Side-chain swaps in a nanobody against ribosomal protein bS6

The target is bacterial small ribosomal subunit protein bS6: MRKYEGMIIIDPKLEEEKIKEKIEDVKKIIEKKGKIEKIDEWGKRQLAYPIKKREEGYYLVIEFEADGSVIQDLRKHMDIGTDYLRYMFIRR

The starting nanobody (VHH) is: QVQLQESGGGLVQPGGSLRLSCAASGSISWFSTMGWYRQTPGNQRELVATIEFEDDTDYADSLKGRFTISRENAENTVYLQMNSLKPEDTAIYYCKYMTPSKEQGYQEYWGQGTQVTVSS

Modelled complex:
Amino acid sequence: MRKYEGMIIIDPKLEEEKIKEKIEDVKKIIEKKGKIEKIDEWGKRQLAYPIKKREEGYYLVIEFEADGSVIQDLRKHMDIGTDYLRYMFIRR
Amino acid sequence: QVQLQESGGGLVQPGGSLRLSCAASGSISWFSTMGWYRQTPGNQRELVATIEFEDDTDYADSLKGRFTISRENAENTVYLQMNSLKPEDTAIYYCKYMTPSKEQGYQEYWGQGTQVTVSS
Repeated sequence: MRKYEGMIIIDPKLEEEKIKEKIEDVKKIIEKKGKIEKIDEWGKRQLAYPIKKREEGYYLVIEFEADGSVIQDLRKHMDIGTDYLRYMFIRR
Repeated sequence: QVQLQESGGGLVQPGGSLRLSCAASGSISWFSTMGWYRQTPGNQRELVATIEFEDDTDYADSLKGRFTISRENAENTVYLQMNSLKPEDTAIYYCKYMTPSKEQGYQEYWGQGTQVTVSS
């Protein structure tokens, strides 16, 4: 198990209920094989530059413990469709 | 506070090449985006290229293919390789550092600028 910090940017045009659903999807994937240490919803923020024609994004910062398989599972999930604009993970 | 040190500007003949570099120091964030902008007298700064921490890049449409941005994260340094330079590329080139901020949306910092002159 390794400690990770991630930043996930969700499509701000989604309804609030759908954004919450996307956050819960991320949490469920982590919790299958890891442990969430902290979730910090920054909310809507202006992007430094447009992503997929969006000027804003819904920012989620999350700290968790997992092995690399969870990172692969998260990337696979978030690469489907357009609801996640961007994600980045770094091992602490 | 983030400090930016730019280098690599100068005088070059049309068709020539230059490589600009910009080193960031201080309170560096791994979430950062770095980029290059340029400005001619009497005009607003215009985007040249940006690069994210994970090397995702974006370019001004007119410069695609001639300019290449790259990033060395271990040194917090961004590079701009400029090929096939034309007189219209003459400008002051500015390095920009951007990071998202919970309290303020995002924060940006600018370098001092480096002059690029393309003239025969």

Numbering runs sequentially along each chain, with no antibody scheme. The site lies mostly on the target's strands, where M7, W42, Y59, M88 and I90 offer hydrophobic surface alongside charged E5, D40 and R86. It extends to the L47–Y49 loop and to R75 on a helix. All structures here are computed, and each change in binding reflects how a prediction model rates the interface, with nothing measured.

1. S101T in CDR3 leaves predicted affinity about the same. Serine only grazes target W42 and R45, while threonine makes a backbone hydrogen bond to R45. That bond brings no evident benefit, so the starting design stays.

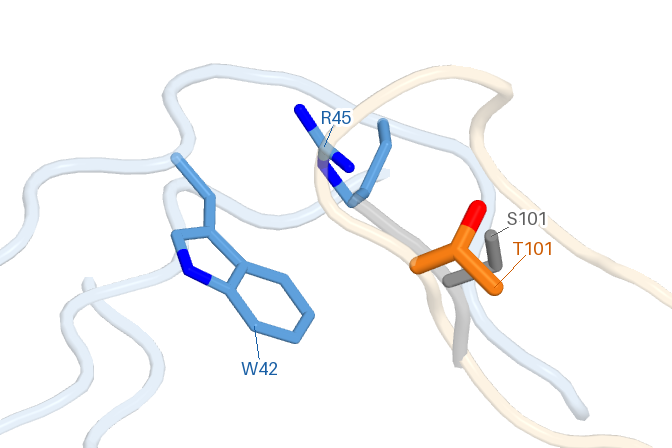
S101T beside target W42 and R45, with the old side chain gray, the new one orange and target residues blue. These views use one predicted model apiece and draw its polar contacts as dashes; only those that persist from model to model count as bonds in the text.

2. W30Y in CDR1 is expected to make little difference. Tryptophan lies against target E5, M88, F89 and I90, whereas tyrosine meets I90 and R92. Binder F31 also picks up I90, which may offset the lost surface.

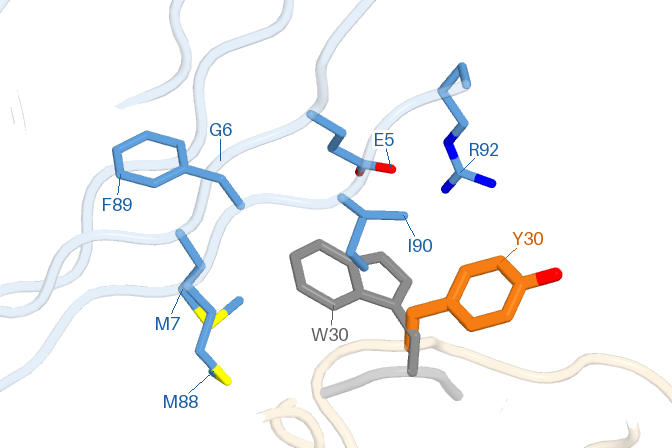
W30Y with target residues including E5, M88, F89, I90 and R92.

3. With W30L, predicted binding is again essentially unchanged. Leucine keeps only target I90, and binder F31 again joins it there. A smaller hydrophobic residue seems sufficient but offers no advantage, so W30 stays.

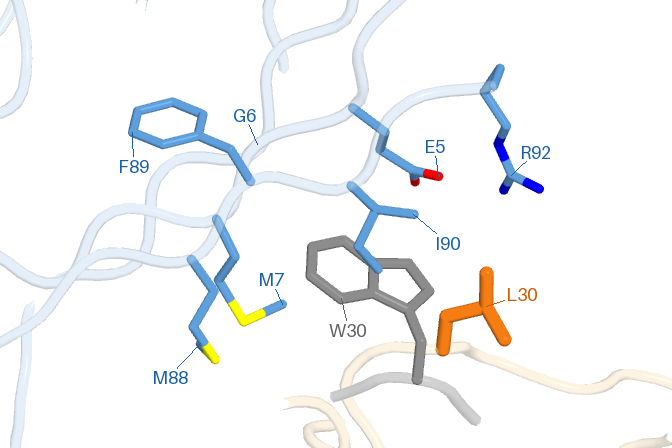
W30L near target E5, M88, F89 and I90.

4. T33E in CDR1 is predicted to be neutral. Glutamate rests on target Y49 as threonine does. Binder E52 loses its packing against target Y49 and R86, and binder E54 against target M88, apparently at little net cost.

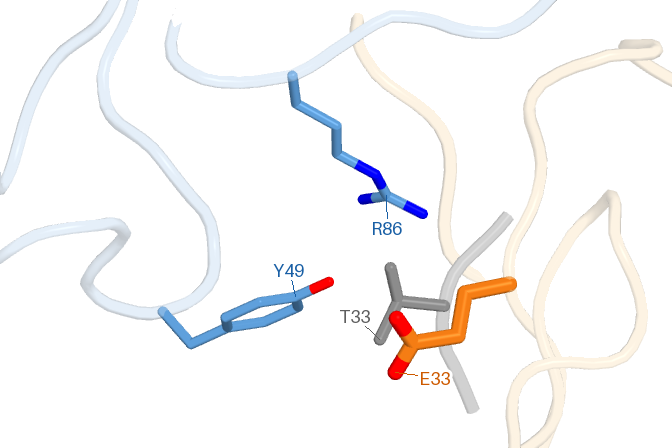
T33E with target Y49 and R86.

5. The F53W design, altered in CDR2, is predicted to bind about as tightly as the best design so far. Either ring sits against target M88, and the larger one finds no new partner.

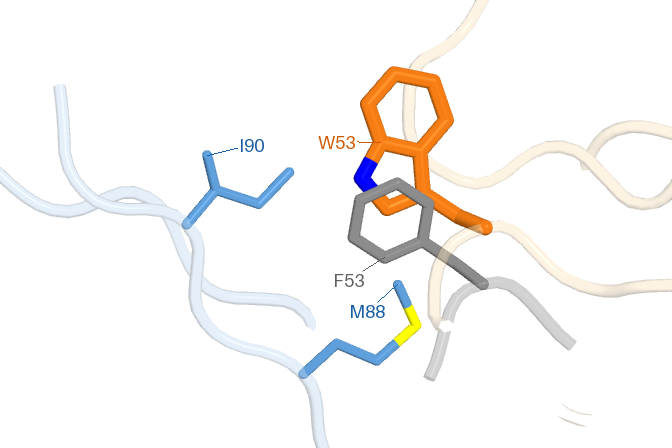
F53W beside target M88 and I90.

6. K102Y in CDR3 is expected to hurt. Lysine lies along target D40 and W42, forms a salt bridge with D40 and makes a backbone hydrogen bond to R45. The tyrosine design cannot be placed reliably on the target, so its contacts are unknown, though losing the positive charge is a plausible cause.

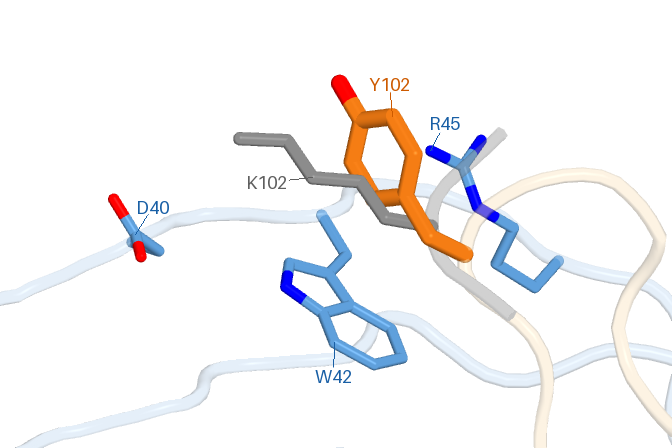
K102Y with target D40, W42 and R45.

7. For K102V, predicted affinity is also lower, and the binding geometry is again uncertain. Valine has neither the charge to pair with target D40 nor lysine's long reach across W42, which may explain the drop. Binder K102 stays.

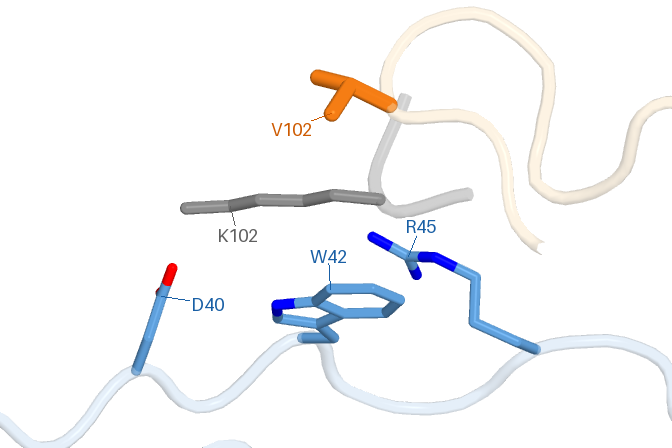
K102V laid onto the earlier design's pose, near target D40, W42 and R45.

8. T33L has no appreciable effect on predicted binding. Leucine contacts target Y49 just as threonine and glutamate do, suggesting that this position cares little about polarity.

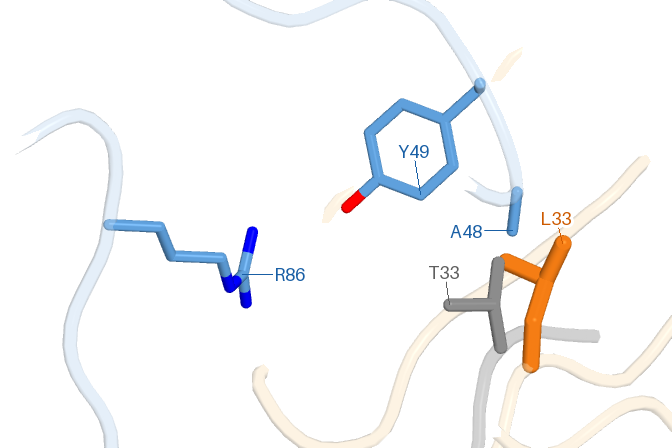
T33L with target A48, Y49 and R86.

9. D58N in CDR2 gives higher predicted affinity. Neither residue holds a consistent contact with the target in this comparison, so the contacts do not explain the gain. Removing a negative charge could act indirectly, but that is a guess. The N58 design becomes the best design so far.

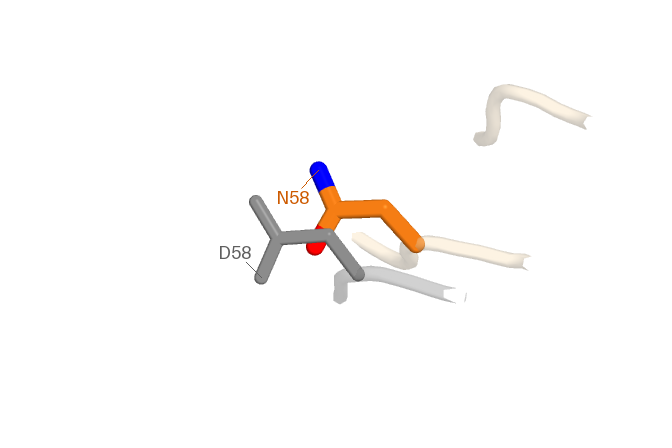
D58N, with no target residue close enough to be drawn.

10. E52V in CDR2, made with N58 in place, is expected neither to help nor to hurt. Glutamate hydrogen-bonds to target Y49 and lies against Y49 and R86, while valine merely brushes those residues and M88. Binder F31 gains contact with target W42, perhaps compensating. The swap is not kept.

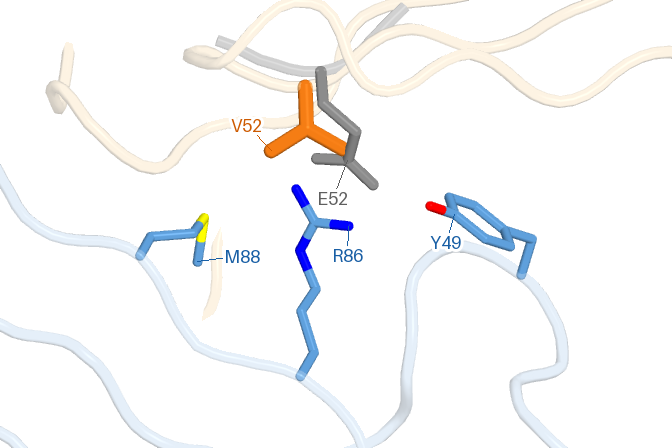
E52V near target Y49, R86 and M88.

11. With M98W in CDR3, the nanobody is predicted to bind much more tightly. Methionine reaches only target A48, but tryptophan covers Q46, L47 and A48. Its broad, rigid ring probably fits this strand-to-loop stretch better than a thin, flexible chain does. A new salt bridge between binder E54 and target R75 may contribute too. W98 is carried forward with N58.

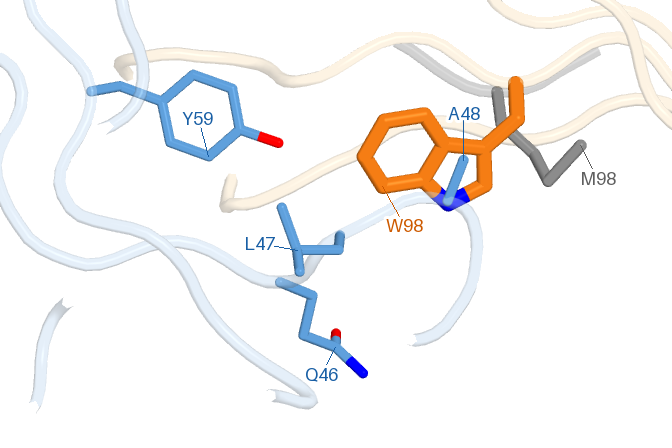
M98W with target Q46, L47, A48 and Y59.

12. K102G lowers predicted affinity sharply. Glycine keeps the backbone hydrogen bond to target R45 but gives up the D40 salt bridge and the packing against W42. The bridge from binder E54 to target R75 also disappears. The backbone bond alone seems insufficient, pointing to the lysine side chain as the valuable part, and K102 is retained.

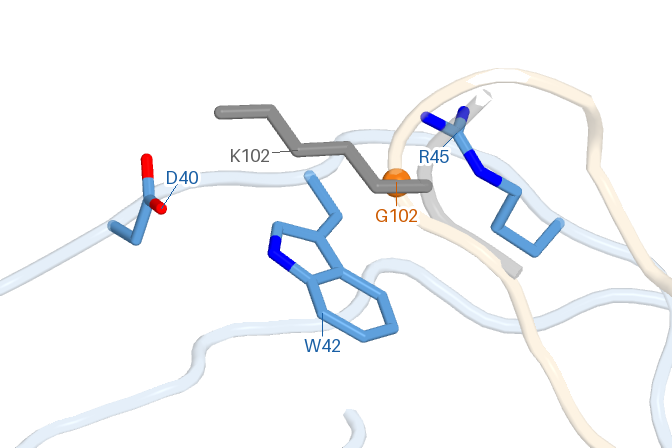
K102G beside target D40, W42 and R45.

13. E52F comes out roughly level with the best design so far in predicted affinity. Here glutamate has a hydrogen bond to target Y49 and a salt bridge to R86, which phenylalanine trades for packing against M7, R86 and M88. Binder D56 takes over hydrogen bonding to Y49, and binder F53 gains target M88. Meanwhile binder F31 and E54 lose M88, and E54 loses its bridge to target R75. These gains and losses may simply cancel.

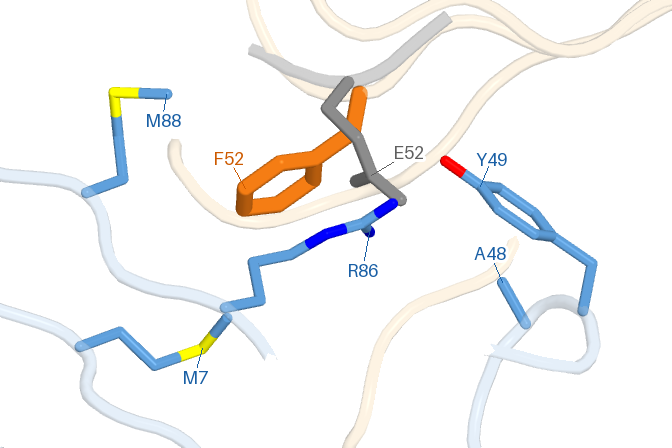
E52F among target M7, A48, Y49, R86 and M88.

14. After E52D, predicted binding hardly moves. The shorter acid keeps the salt bridge to target R86 but loses the Y49 hydrogen bond and the packing against both. Since valine and phenylalanine are tolerated too, neither polar interaction looks essential from this position. Binder E52 stays.

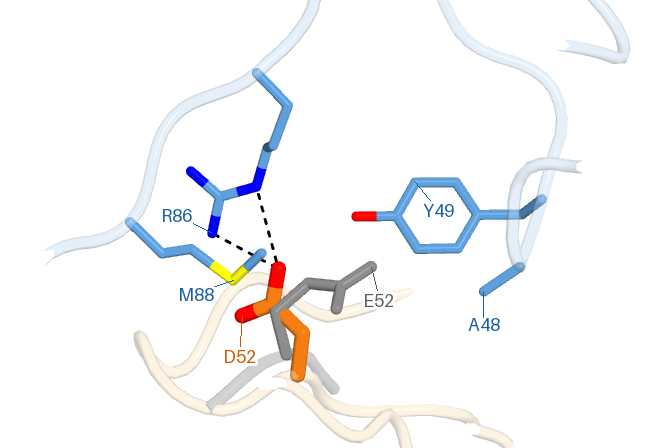
E52D with target A48, Y49, R86 and M88.

15. F31Y in CDR1 is expected to help. Both rings nestle against target M7, W42 and M88, a patch whose methionines and indole suit an aromatic partner. The added hydroxyl shows no new hydrogen bond to the target, so the contacts leave the gain unexplained. Y31 joins N58 and W98 in the best design so far.

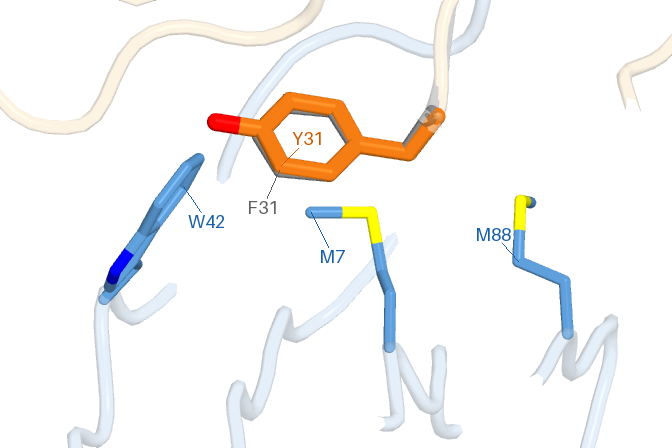
F31Y with target M7, W42 and M88.

16. The Y31I design is predicted to bind more weakly. Isoleucine holds on to target M7 but loses W42 and M88, probably because a short, branched chain cannot span the patch as a ring does. Binder Y31 stays.

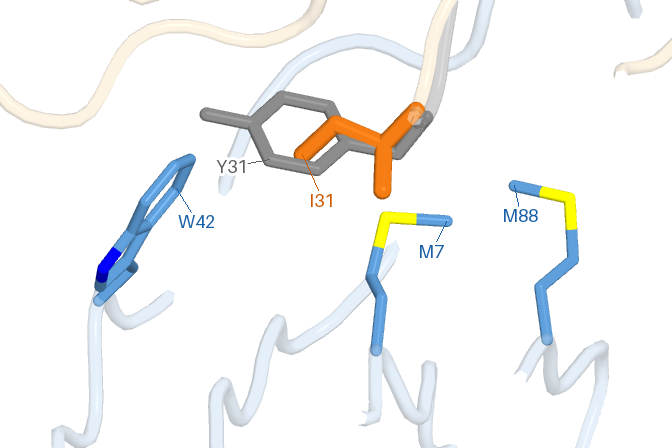
Y31I with target M7, W42 and M88.

17. S101T, now in the design carrying Y31, N58 and W98, again leaves predicted affinity about where it is. Serine already makes the backbone hydrogen bond to target R45 here, and threonine just preserves it. Binder E52 loses its packing against target Y49, and the swap is not kept.

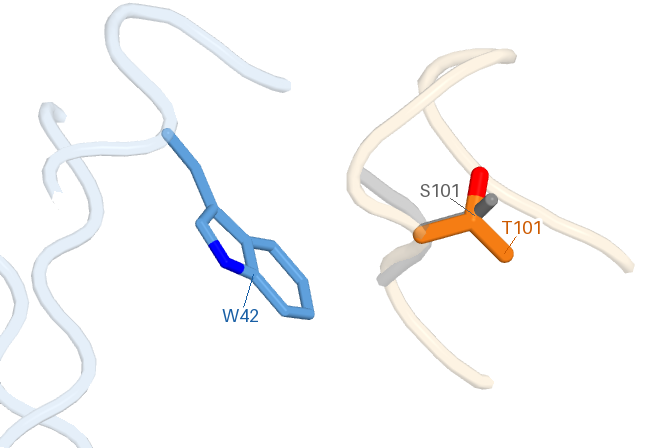
S101T beside target W42.

The best design overall carries F31Y, D58N and M98W, has a confidently modelled interface and is predicted to bind much more tightly than the start. Its sequence is: QVQLQESGGGLVQPGGSLRLSCAASGSISWYSTMGWYRQTPGNQRELVATIEFEDDTNYADSLKGRFTISRENAENTVYLQMNSLKPEDTAIYYCKYWTPSKEQGYQEYWGQGTQVTVSS

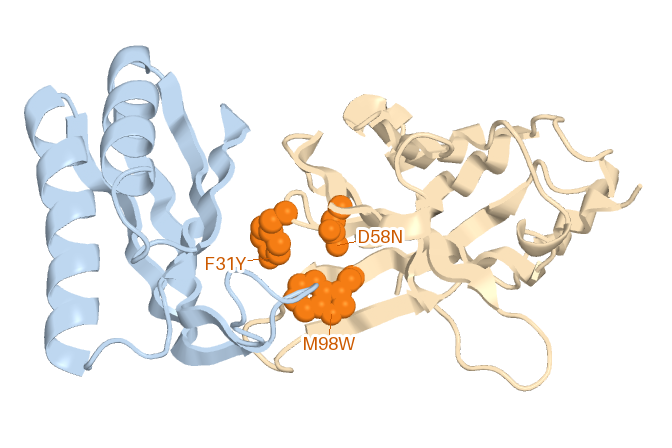
The whole final complex, with the target pale blue, the binder pale orange and the side chains that differ from the start as orange spheres.

Against this target, the predictions favor a CDR3 with tryptophan at 98 to cover target Q46–A48, and lysine at 102 to pair with target D40 while lying against W42. In CDR1 they favor an aromatic at 31, tyrosine over phenylalanine, spanning target M7, W42 and M88. They also prefer asparagine to aspartate at binder position 58. It touches target Y49 in the final model, although that contact is not steady when the gain first appears.

Binder positions 30, 33, 52, 53 and 101 tolerate the swaps tried without a predicted gain, so a contact alone does not show that a particular side chain is needed. Binder E54, P100 and Y106 also sit in the interface, but their preferences are untested. What the predictions argue against is trading the ring at binder position 31 for a branched chain such as isoleucine, or replacing binder K102 with an uncharged residue, whether tyrosine, valine or glycine.